# Antibody variants against a DUF86 domain-containing protein

The target is a bacterial DUF86 domain-containing protein. Its binding site is a mostly helical surface that includes a short connecting loop.

Target sequence: MKDDRLYAVHVRESIEKIESYTREGKKTFLADSKTQDAVVRNLQILAESSKRLSDGLKARHAQIDWSSIAGFRNVAVHEYLGIDLGQIWDIVERDLPPLKKAIADILKQLGVT

Starting antibody Fv: VH: EVQLVQSGAEVKKPGESLKISCKGSGYTFTLTFIGWVRQMPGKGLEWMGDIALDDGNTYYSEKFKVQVTISADKSISTAYLQWSSLKASDTAMYYCARRDSSGRLYFDYWGQGTLVTVSS VL: DIVMTQTPLSLSVTPGQPASISCRSSQSLDYFLFKVLLHWYLQKPGQSPQLLIYEVSKRYEGVPDRFSGSGSGTDFTLKISRVEAEDVGVYYCMQYLGTEFTFGQGTKVEIK

Here is the predicted structure of the unmutated complex.
């Protein structure tokens, strides 16, 4: 087993950073390209860390669409290129909370607080 | 052929302990989960919890988390559901069911059920 | 926690006629990062439950093609195109999101 503890912690940390950057809500997120870039970068880090999790661990948490998470590596946010920032916000608002809970369960399984 | 065979019916009094079993055969036991599902008389199905058979980790419904203990003995391909102190409200049919670790998160094979009756 | 509500709770069907069972979740099961894990089971009289449909619309191995599932969001449907005597029993939807499996309360299907 690769170091699943390390990569699961990195996923949790990436989610927490995104939460911090987005606390002021959707309107602020859509208006601030610095915040947009920070969120996208942390989604990419999340994807990279998730790729390094073992296949066995991912199979135990198959409710997560791991291929969709891996797709964050290809997300680019450009103010002028028509990237779907609304979809990114929907992911942050709706999908990250249950993903954080699932990552917490993974960390518990791995013996990490 | 995949089979889950549960221990026989039990008649108990309030306050007594109980441990019922579910033995799997016809597949690689340690690559799956066993879940426990309660069906109270005349009622629907309620998931109680799962055990992952590769590492022994348990996952409980919040409703049942402190009421029961789920365990397994991999050497004899058997999962267990146990109560330390039964109540009359624990009278129900209890099913074990296999959940494959393939990521589909459904229960594809079910035991025959164990009827537990708790009465004074 | 997600509540699954089935309608109707009981259904009487003439043999050979269609049947339709609705399952509604208290919140959407559509997520970008999660599979839609909505499944259907049948419990025939005196028997253990058996899997019919998984992931909304996929038939489990050996399930006749008269059974179909559909839906998205909060609304899901199981259809039986031509009810047969062997289809009697109680039908349950089940969902998984987060850490718990939750069943609907069941729909009893009878032949009249």
């Amino acid at each position: 087993m690769k170091d699943d503890r390390l990569y699961a912690v990195h996923v949790r940390e990436s989610i927490e950073k995104i939460e911090s950057y987005t606390r002021e809500g959707k309107k602020t997120f859509l208006a601030d390209s610095k915040t947009q870039d920070a969120v996208v970068r942390n989604l990419q880090i999340l994807a990279e860390s998730s790729k390094r999790l073992s296949d066995g661990l991912k199979a135990r948490h198959a409710q997560i669409d791991w291929s969709s998470i891996a797709g964050f590596r290809n997300v680019a946010v450009h103010e002028y290129l028509g990237i779907d920032l609304g979809q990114i916000w929907d992911i942050v608002e709706r999908d990250l909370p249950p993903l954080k809970k699932a990552i917490a369960d993974i960390l518990k399984q791995l013996g990490v607080t | 052929e995949v089979q889950l065979v549960q221990s026989g019916a039990e008649v108990k009094k309030p306050g007594e302990s109980l441990k019922i079993s579910c033995k799997g055969s016809g597949y690689t036991f340690t690559l799956t989960f066993i879940g426990w599902v309660r069906q109270m008389p005349g009622k629907g199905l309620e998931w109680m919890g799962d055990i992952a058979l590769d590492d022994g980790n348990t996952y409980y419904s919040e409703k049942f988390k402190v009421q029961v203990t789920i365990s397994a003995d991999k050497s004899i391909s058997t999962a267990y559901l146990q109560w330390s102190s039964l109540k009359a409200s624990d009278t129900a049919m209890y099913y074990c069911a296999r959940r494959d670790s393939s990521g589909r998160l459904y229960f594809d094979y079910w035991g025959q059920g164990t009827l537990v009756t708790v009465s004074s | 926690d997600i509540v699954m509500t089935q309608t109707p709770l009981s259904l009487s069907v003439t043999p050979g006629q269609p049947a339709s069972i609705s399952c509604r979740s208290s919140q959407s099961l559509d997520y970008f990062l999660f599979k839609v894990l909505l499944h259907w089971y049948l419990q025939k009289p005196g028997q253990s439950p058996q899997l019919l449909i998984y992931e909304v619309s996929k038939r489990y191995e050996g399930v006749p093609d008269r059974f179909s599932g559909s839906g998205s969001g909060t609304d899901f449907t199981l259809k039986i195109s031509r009810v047969e005597a062997e289809d009697v029993g109680v039908y349950y939807c089940m969902q998984y999101l987060g850490t718990e499996f939750t069943f609907g309360q069941g729909t009893k299907v009878e032949i009249k």

Antibody residues carry the prefix H: (heavy chain) or L: (light chain), and unprefixed residues are the target's. Numbering runs sequentially along each chain. All structures and binding outcomes here are predicted, not measured.

In the starting model, CDR-L1 lies against the target loop at Gln63 to Asp65 and the helix around Asp95, while the heavy chain meets Arg60. Each variant is made from the working design, meaning the best one so far.

## H:D54E + L:F32Q

Is this variant predicted to bind better than the starting design, worse, or about the same?

About the same, so the starting design stays. H:Glu54 preserves the salt bridge to Arg60. L:Gln32 keeps the phenylalanine's Ile91 contact and backbone hydrogen bond to Asp95, and adds hydrogen bonds to Ser68 and Gln87. These bring no net gain, perhaps because they only replace bonds to water.

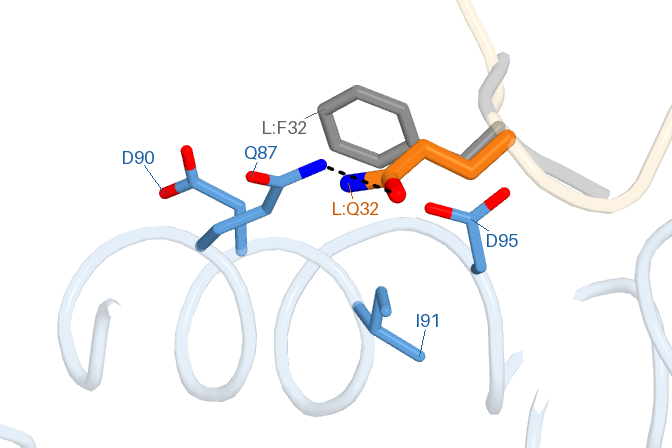
L:F32Q, with the old side chain in gray, the new one in orange, and target residues Gln87, Asp90, Ile91 and Asp95 in blue. The close-ups each come from a single predicted structure, whose polar contacts are dashed; a bond that most other predictions lack is treated as absent in the text.

## L:F34G + L:G98E

Should I expect this pair to boost binding?

No, expect a decline, and the pair is dropped. L:Phe34 rests against Gln63, Ile64, Pro98 and Leu99, while L:Gly98 only grazes Gln63. The variant cannot be placed confidently on the target. Removing the ring plausibly uncovers a hydrophobic patch, though the new glutamate may also contribute.

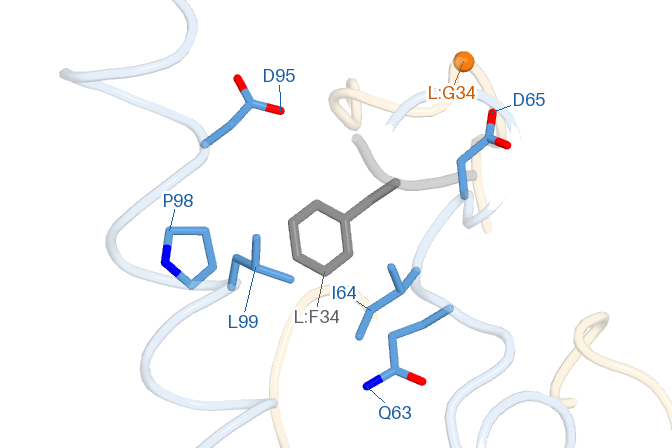
L:F34G laid onto the earlier pose, near Gln63, Ile64, Pro98 and Leu99.

## H:S101L + L:F34Y + L:K35I

Are these mutations expected to increase affinity?

No, a decrease is expected, and none is kept. Beforehand, H:Ser101 brushes Ala59 and L:Lys35 pairs its backbone with that of Gln63. No reliable pose emerges afterward. Tyrosine retains the ring of L:Phe34, but its hydroxyl may suit the largely nonpolar surroundings poorly.

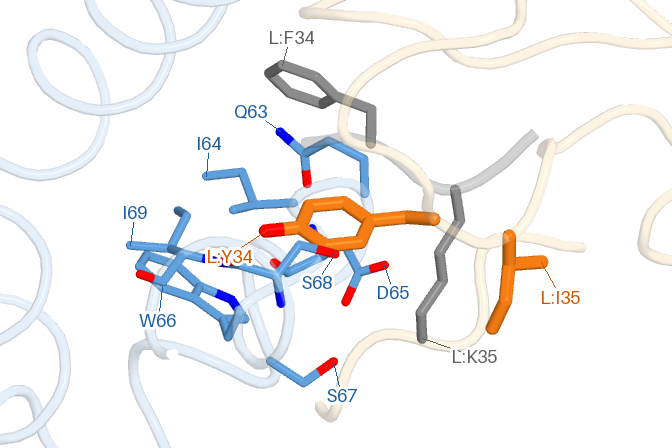
L:F34Y + L:K35I laid onto the earlier pose, beside Gln63 through Ile69.

## H:A52E + L:S28Q + L:F34W

Does this combination reduce predicted affinity?

Yes, it seems to, so the working design is unchanged. The mutated residues supplied a faint Arg60 contact (H:Ala52), a hydrogen bond to Arg94 (L:Ser28) and hydrophobic packing (L:Phe34). Tryptophan may be too large for the phenylalanine's place, but the new pose is too uncertain to show this.

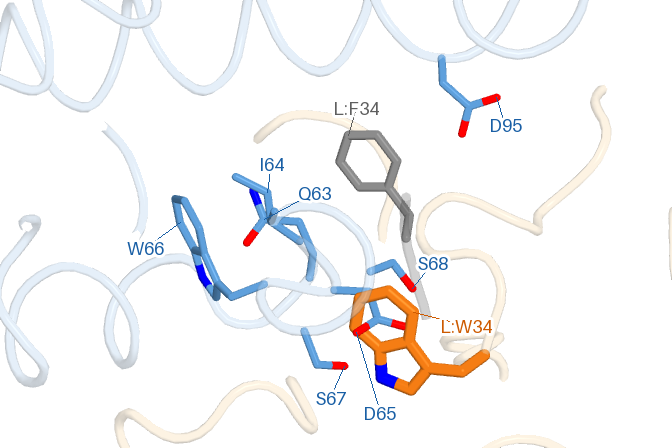
L:F34W laid onto the earlier pose, near Gln63, Ile64, Asp65 and Asp95.

## H:L105G + L:F32K

What happens to affinity when these mutations are introduced?

Predicted affinity rises, and this becomes the working design. L:Lys32 still touches Ile91, and its backbone now bonds to Ser68 as well as Asp95. H:Gly105 gives up the leucine's contacts with Ala62 and Gln63, and the salt bridge from H:Asp54 to Arg60 also disappears. A positive charge may suit the acidic neighborhood of Asp95, but the contacts do not clearly explain the gain.

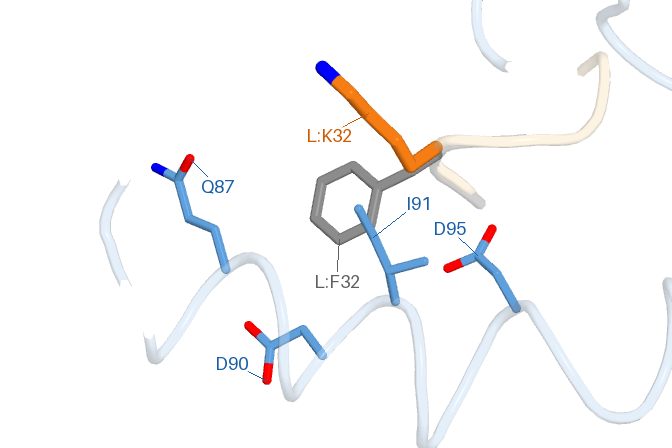
L:F32K beside Gln87, Asp90, Ile91 and Asp95.

## L:Y31F + L:F34Q

Is this variant modelled as a better, worse or equal binder compared with the working design?

Far worse, and it is set aside. L:Tyr31 had leaned on Arg94 and Asp95, and L:Phe34 had covered the patch around Ile64 and Leu99. The variant has no dependable pose. Losing the tyrosine hydroxyl, putting a polar amide on that patch, or both could be responsible.

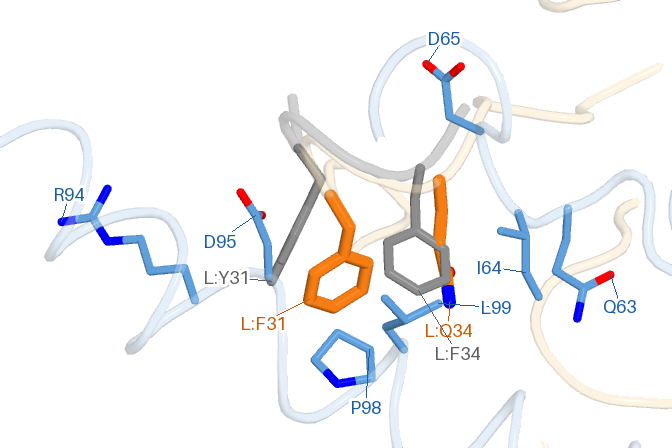
L:Y31F + L:F34Q with Gln63, Ile64, Arg94, Asp95, Pro98 and Leu99.

## H:Y59W + L:L33I

Is a boost in binding likely from this pair?

No, expect a steep decline, so neither is kept. H:Tyr59 hardly reaches Asp105, whereas L:Leu33 nestles among Ser68, Ile69, Phe72, Ile91 and Asp95, with backbone bonds to Asp65 and Asp95. Isoleucine branches closer to the backbone and may fit this pocket badly. With no trustworthy pose, the tryptophan cannot be ruled out.

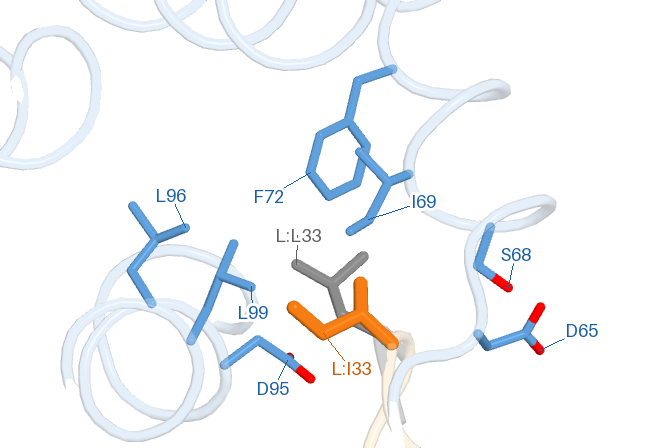
L:L33I among Asp65, Ser68, Ile69, Phe72 and Asp95.

## H:D55S + H:S101K + H:S102R

Is this trio expected to raise affinity?

No, a drop is expected, and the working design stands. H:Asp55 has no stable contact by now, H:Ser101 skims Arg60, and H:Ser102 bonds backbone to backbone with His61 and Ala62. The variant's placement is unresolved, but all three mutations make the binder more positive, which might repel Arg60.

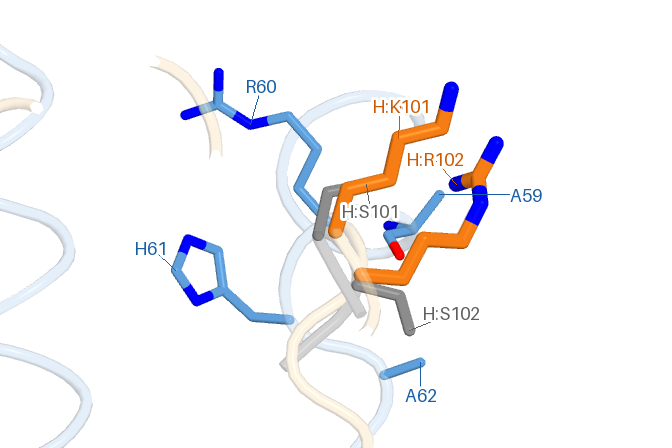
H:S101K + H:S102R laid onto the earlier pose, beside Ala59, Arg60, His61 and Ala62.

## H:S102D + H:G103A + L:L33K

Do these mutations lower affinity?

Yes, computed affinity falls sharply, and they are discarded. No convincing pose remains. Burying a lysine charge in the pocket of L:Leu33 would probably be costly. The heavy-chain mutations could also disturb the backbone bonds of H:Ser102, next to where H:Gly103 lightly touches Arg60 and Gln63.

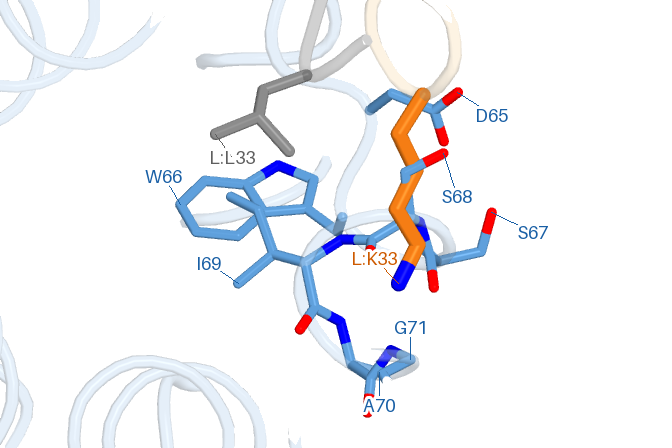
L:L33K laid onto the earlier pose, beside Asp65 through Gly71.

## H:S102Y + L:Y31G

What does this pair do to affinity?

Predicted affinity falls a long way, so the pair is left behind. Glycine removes the L:Tyr31 ring from Arg94 and Asp95, while tyrosine adds bulk where H:Ser102 meets His61 and Ala62. Either could hurt, and the model is too uncertain to separate them.

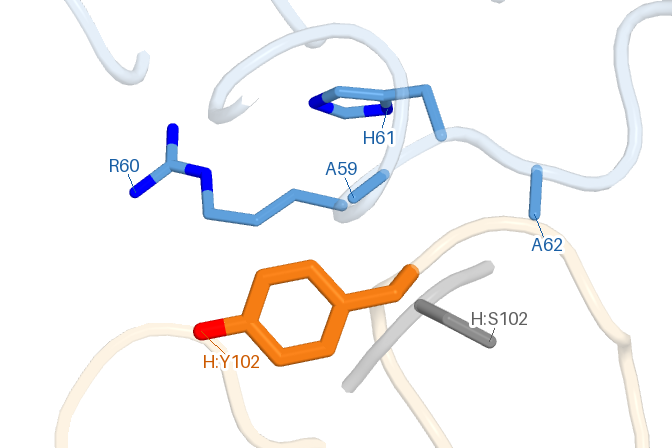
H:S102Y laid onto the earlier pose, near Ala59, Arg60, His61 and Ala62.

## H:S101A + L:L29W

Is predicted binding better, worse or the same with this variant?

Worse, and it is not carried forward. H:Ala101 grazes Ala59 where the serine grazed Arg60. L:Trp29 just reaches Pro98, whereas the leucine had no lasting contact. Such marginal contacts do not explain the decline.

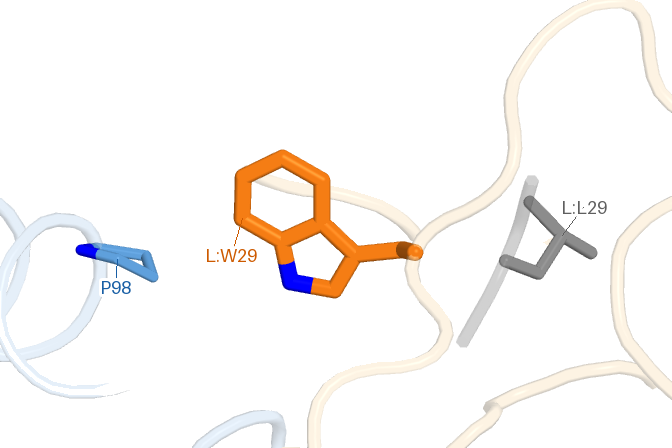
L:L29W near Pro98, with the old binder laid onto the new pose.

## H:D54E + L:Y31G

Should I expect tighter binding from these two?

No, expect a large decline, and both are dropped. The variant finds no clear pose. H:Asp54 no longer holds the target, and H:D54E was earlier part of a neutral variant. Suspicion therefore falls on the loss of L:Tyr31 and its packing against Arg94 and Asp95.

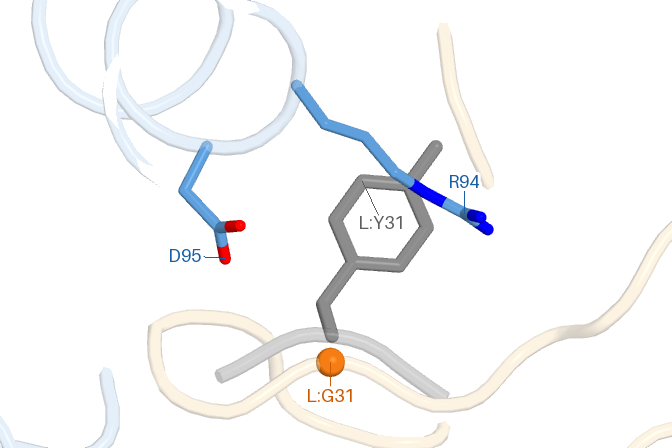
L:Y31G laid onto the earlier pose, beside Arg94 and Asp95.

## L:L29E + L:D30E + L:K35W

Is an increase in affinity expected here?

No, a large decrease is expected, so nothing is kept. L:Leu29 makes no consistent contact and L:Asp30 only brushes Arg94, but L:Lys35 bonds to the Gln63 backbone and lies against Asp65. The new pose is uncertain. A more negative CDR-L1 may be a poor match for Asp65 and Asp95.

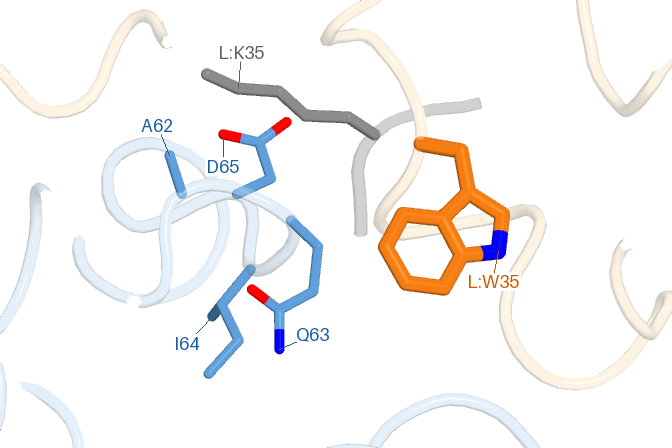
L:K35W beside Ala62, Gln63, Ile64 and Asp65.

## L:D30Q + L:Y31Q

Does this pair reduce affinity?

Yes, modelled affinity drops greatly, and the working design stays. The complex cannot be predicted with confidence. Since L:Asp30 makes so little contact, the likelier cause is that glutamine cannot reproduce the fit of L:Tyr31 against Arg94 and Asp95.

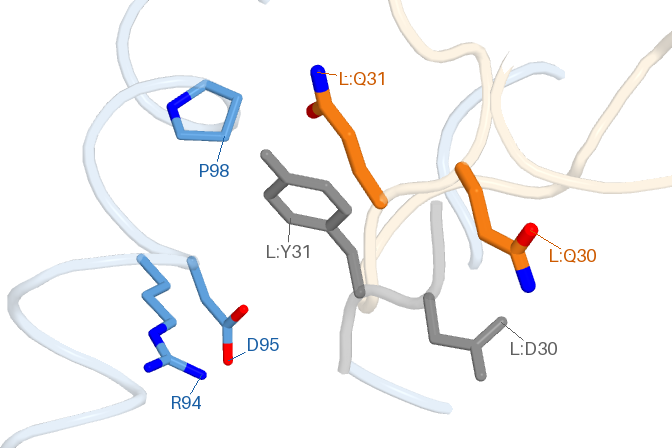
L:D30Q + L:Y31Q near Arg94, Asp95 and Pro98.

## L:K32H + L:K35R

How does affinity respond to these mutations?

It is predicted to rise, and both join the working design. L:His32 loses the backbone bond to Ser68, keeps the one to Asp95, and packs against Gln87 and Asp95 in addition to Ile91. L:Arg35 retains the Gln63 backbone pairing and adds a hydrogen bond to the Ala62 backbone. Elsewhere, H:Asn57 now meets Lys108. Any of these added contacts may contribute.

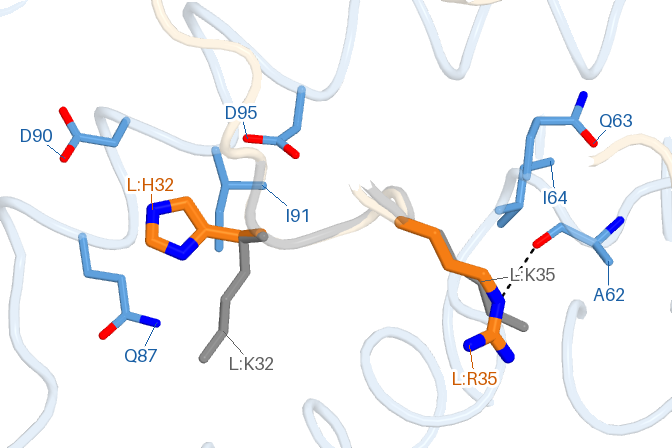
L:K32H + L:K35R with Ala62, Gln63, Gln87, Ile91 and Asp95.

## H:D55E + L:Y31F + L:R35L

Is this variant predicted to bind better than the working design, worse, or the same?

Far worse, and it is rejected. H:Asp55 scarcely touches Gln109, so the light chain is the likelier cause, although no reliable pose confirms it. Leucine cannot make the arginine's side-chain bond to Ala62, and phenylalanine again removes the hydroxyl from the ring that rests on Arg94 and Asp95.

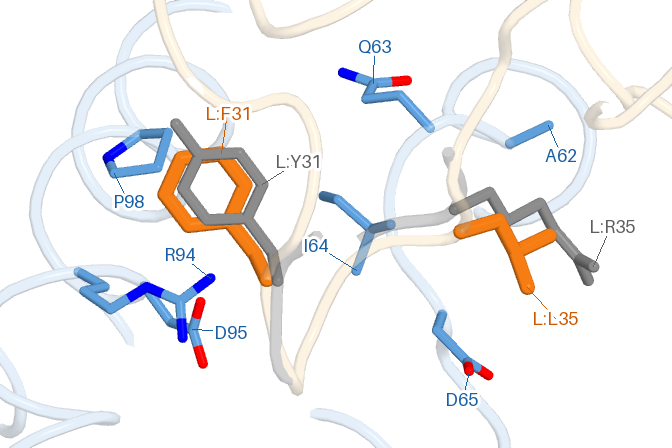
L:Y31F + L:R35L with Ala62, Gln63, Asp65, Arg94 and Asp95.

## H:R99F + L:R35K + L:G98L

Should I expect this combination to boost binding?

Yes, a large boost is predicted, and all three are kept. H:Arg99 had no stable target contact, but H:Phe99 lies against Arg60, plausibly a better neighbor for it than another positive charge. L:Leu98, unlike the glycine, touches Lys101 and makes a backbone hydrogen bond to Gln63. Restoring L:Lys35 gives up the Ala62 bond and preserves the Gln63 pairing.

The pose also shifts. H:Leu31 gains contact with Ala59, and H:Phe33 with Ala59 and Arg60. H:Asn57 leaves Lys108, and H:Ser102 and H:Arg104 lose their contacts with Ala62. No single mutation can be credited.

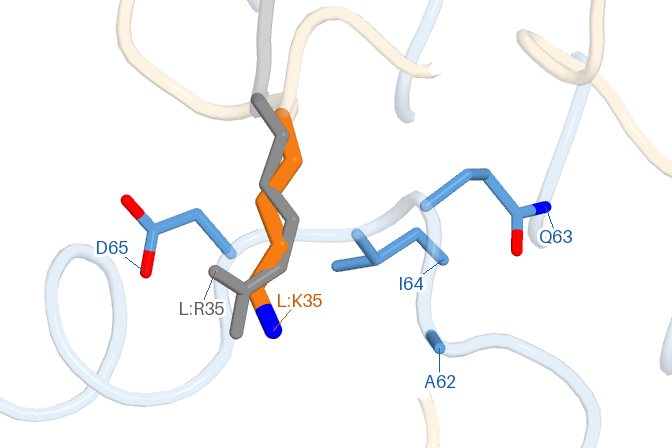
L:R35K beside Ala62, Gln63, Ile64 and Asp65.

## The resulting design

The overall best design differs from the start by H:R99F + H:L105G + L:F32H + L:G98L. It is predicted to bind far better, with a confidently modelled interface.

Its sequence: VH: EVQLVQSGAEVKKPGESLKISCKGSGYTFTLTFIGWVRQMPGKGLEWMGDIALDDGNTYYSEKFKVQVTISADKSISTAYLQWSSLKASDTAMYYCARFDSSGRGYFDYWGQGTLVTVSS VL: DIVMTQTPLSLSVTPGQPASISCRSSQSLDYHLFKVLLHWYLQKPGQSPQLLIYEVSKRYEGVPDRFSGSGSGTDFTLKISRVEAEDVGVYYCMQYLLTEFTFGQGTKVEIK

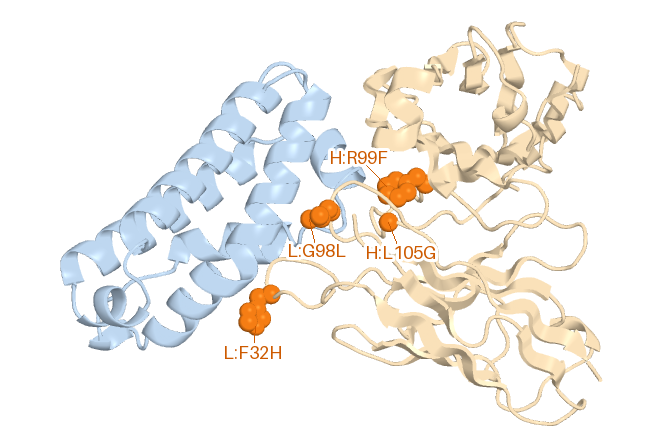
The whole final complex, with the target in pale blue, the binder in pale orange, and side chains that differ from the start as orange spheres.

## What does this target want from a binder?

The predictions favor a closely fitted CDR-L1: tyrosine at L:31 against Arg94 and Pro98, leucine at L:33 against Phe72, and phenylalanine at L:34 over Ile64, Pro98 and Leu99. Every variant altering one of these fares worse, even with a similar side chain, though always alongside other mutations. The loop's backbone also bonds to Gln63, Asp65 and Asp95. Position L:32 is more permissive, with histidine in the best design, and L:35 appears to prefer lysine or arginine.

Around Arg60, the predictions favor aromatic rings (H:Phe33, H:Tyr59, H:Phe99, L:Tyr96 and L:Phe101) and a salt bridge from H:Asp50. CDR-L3 extends the interface, with L:Leu98 on Lys101 and L:Thr99 hydrogen-bonded to Asp105.

With the caveat that no mutation is tested alone, the predictions argue against reshaping or adding polarity to L:Leu33 and L:Phe34, replacing L:Tyr31, putting a hydrophobic residue at L:35, or putting a bulky or charged one at H:102.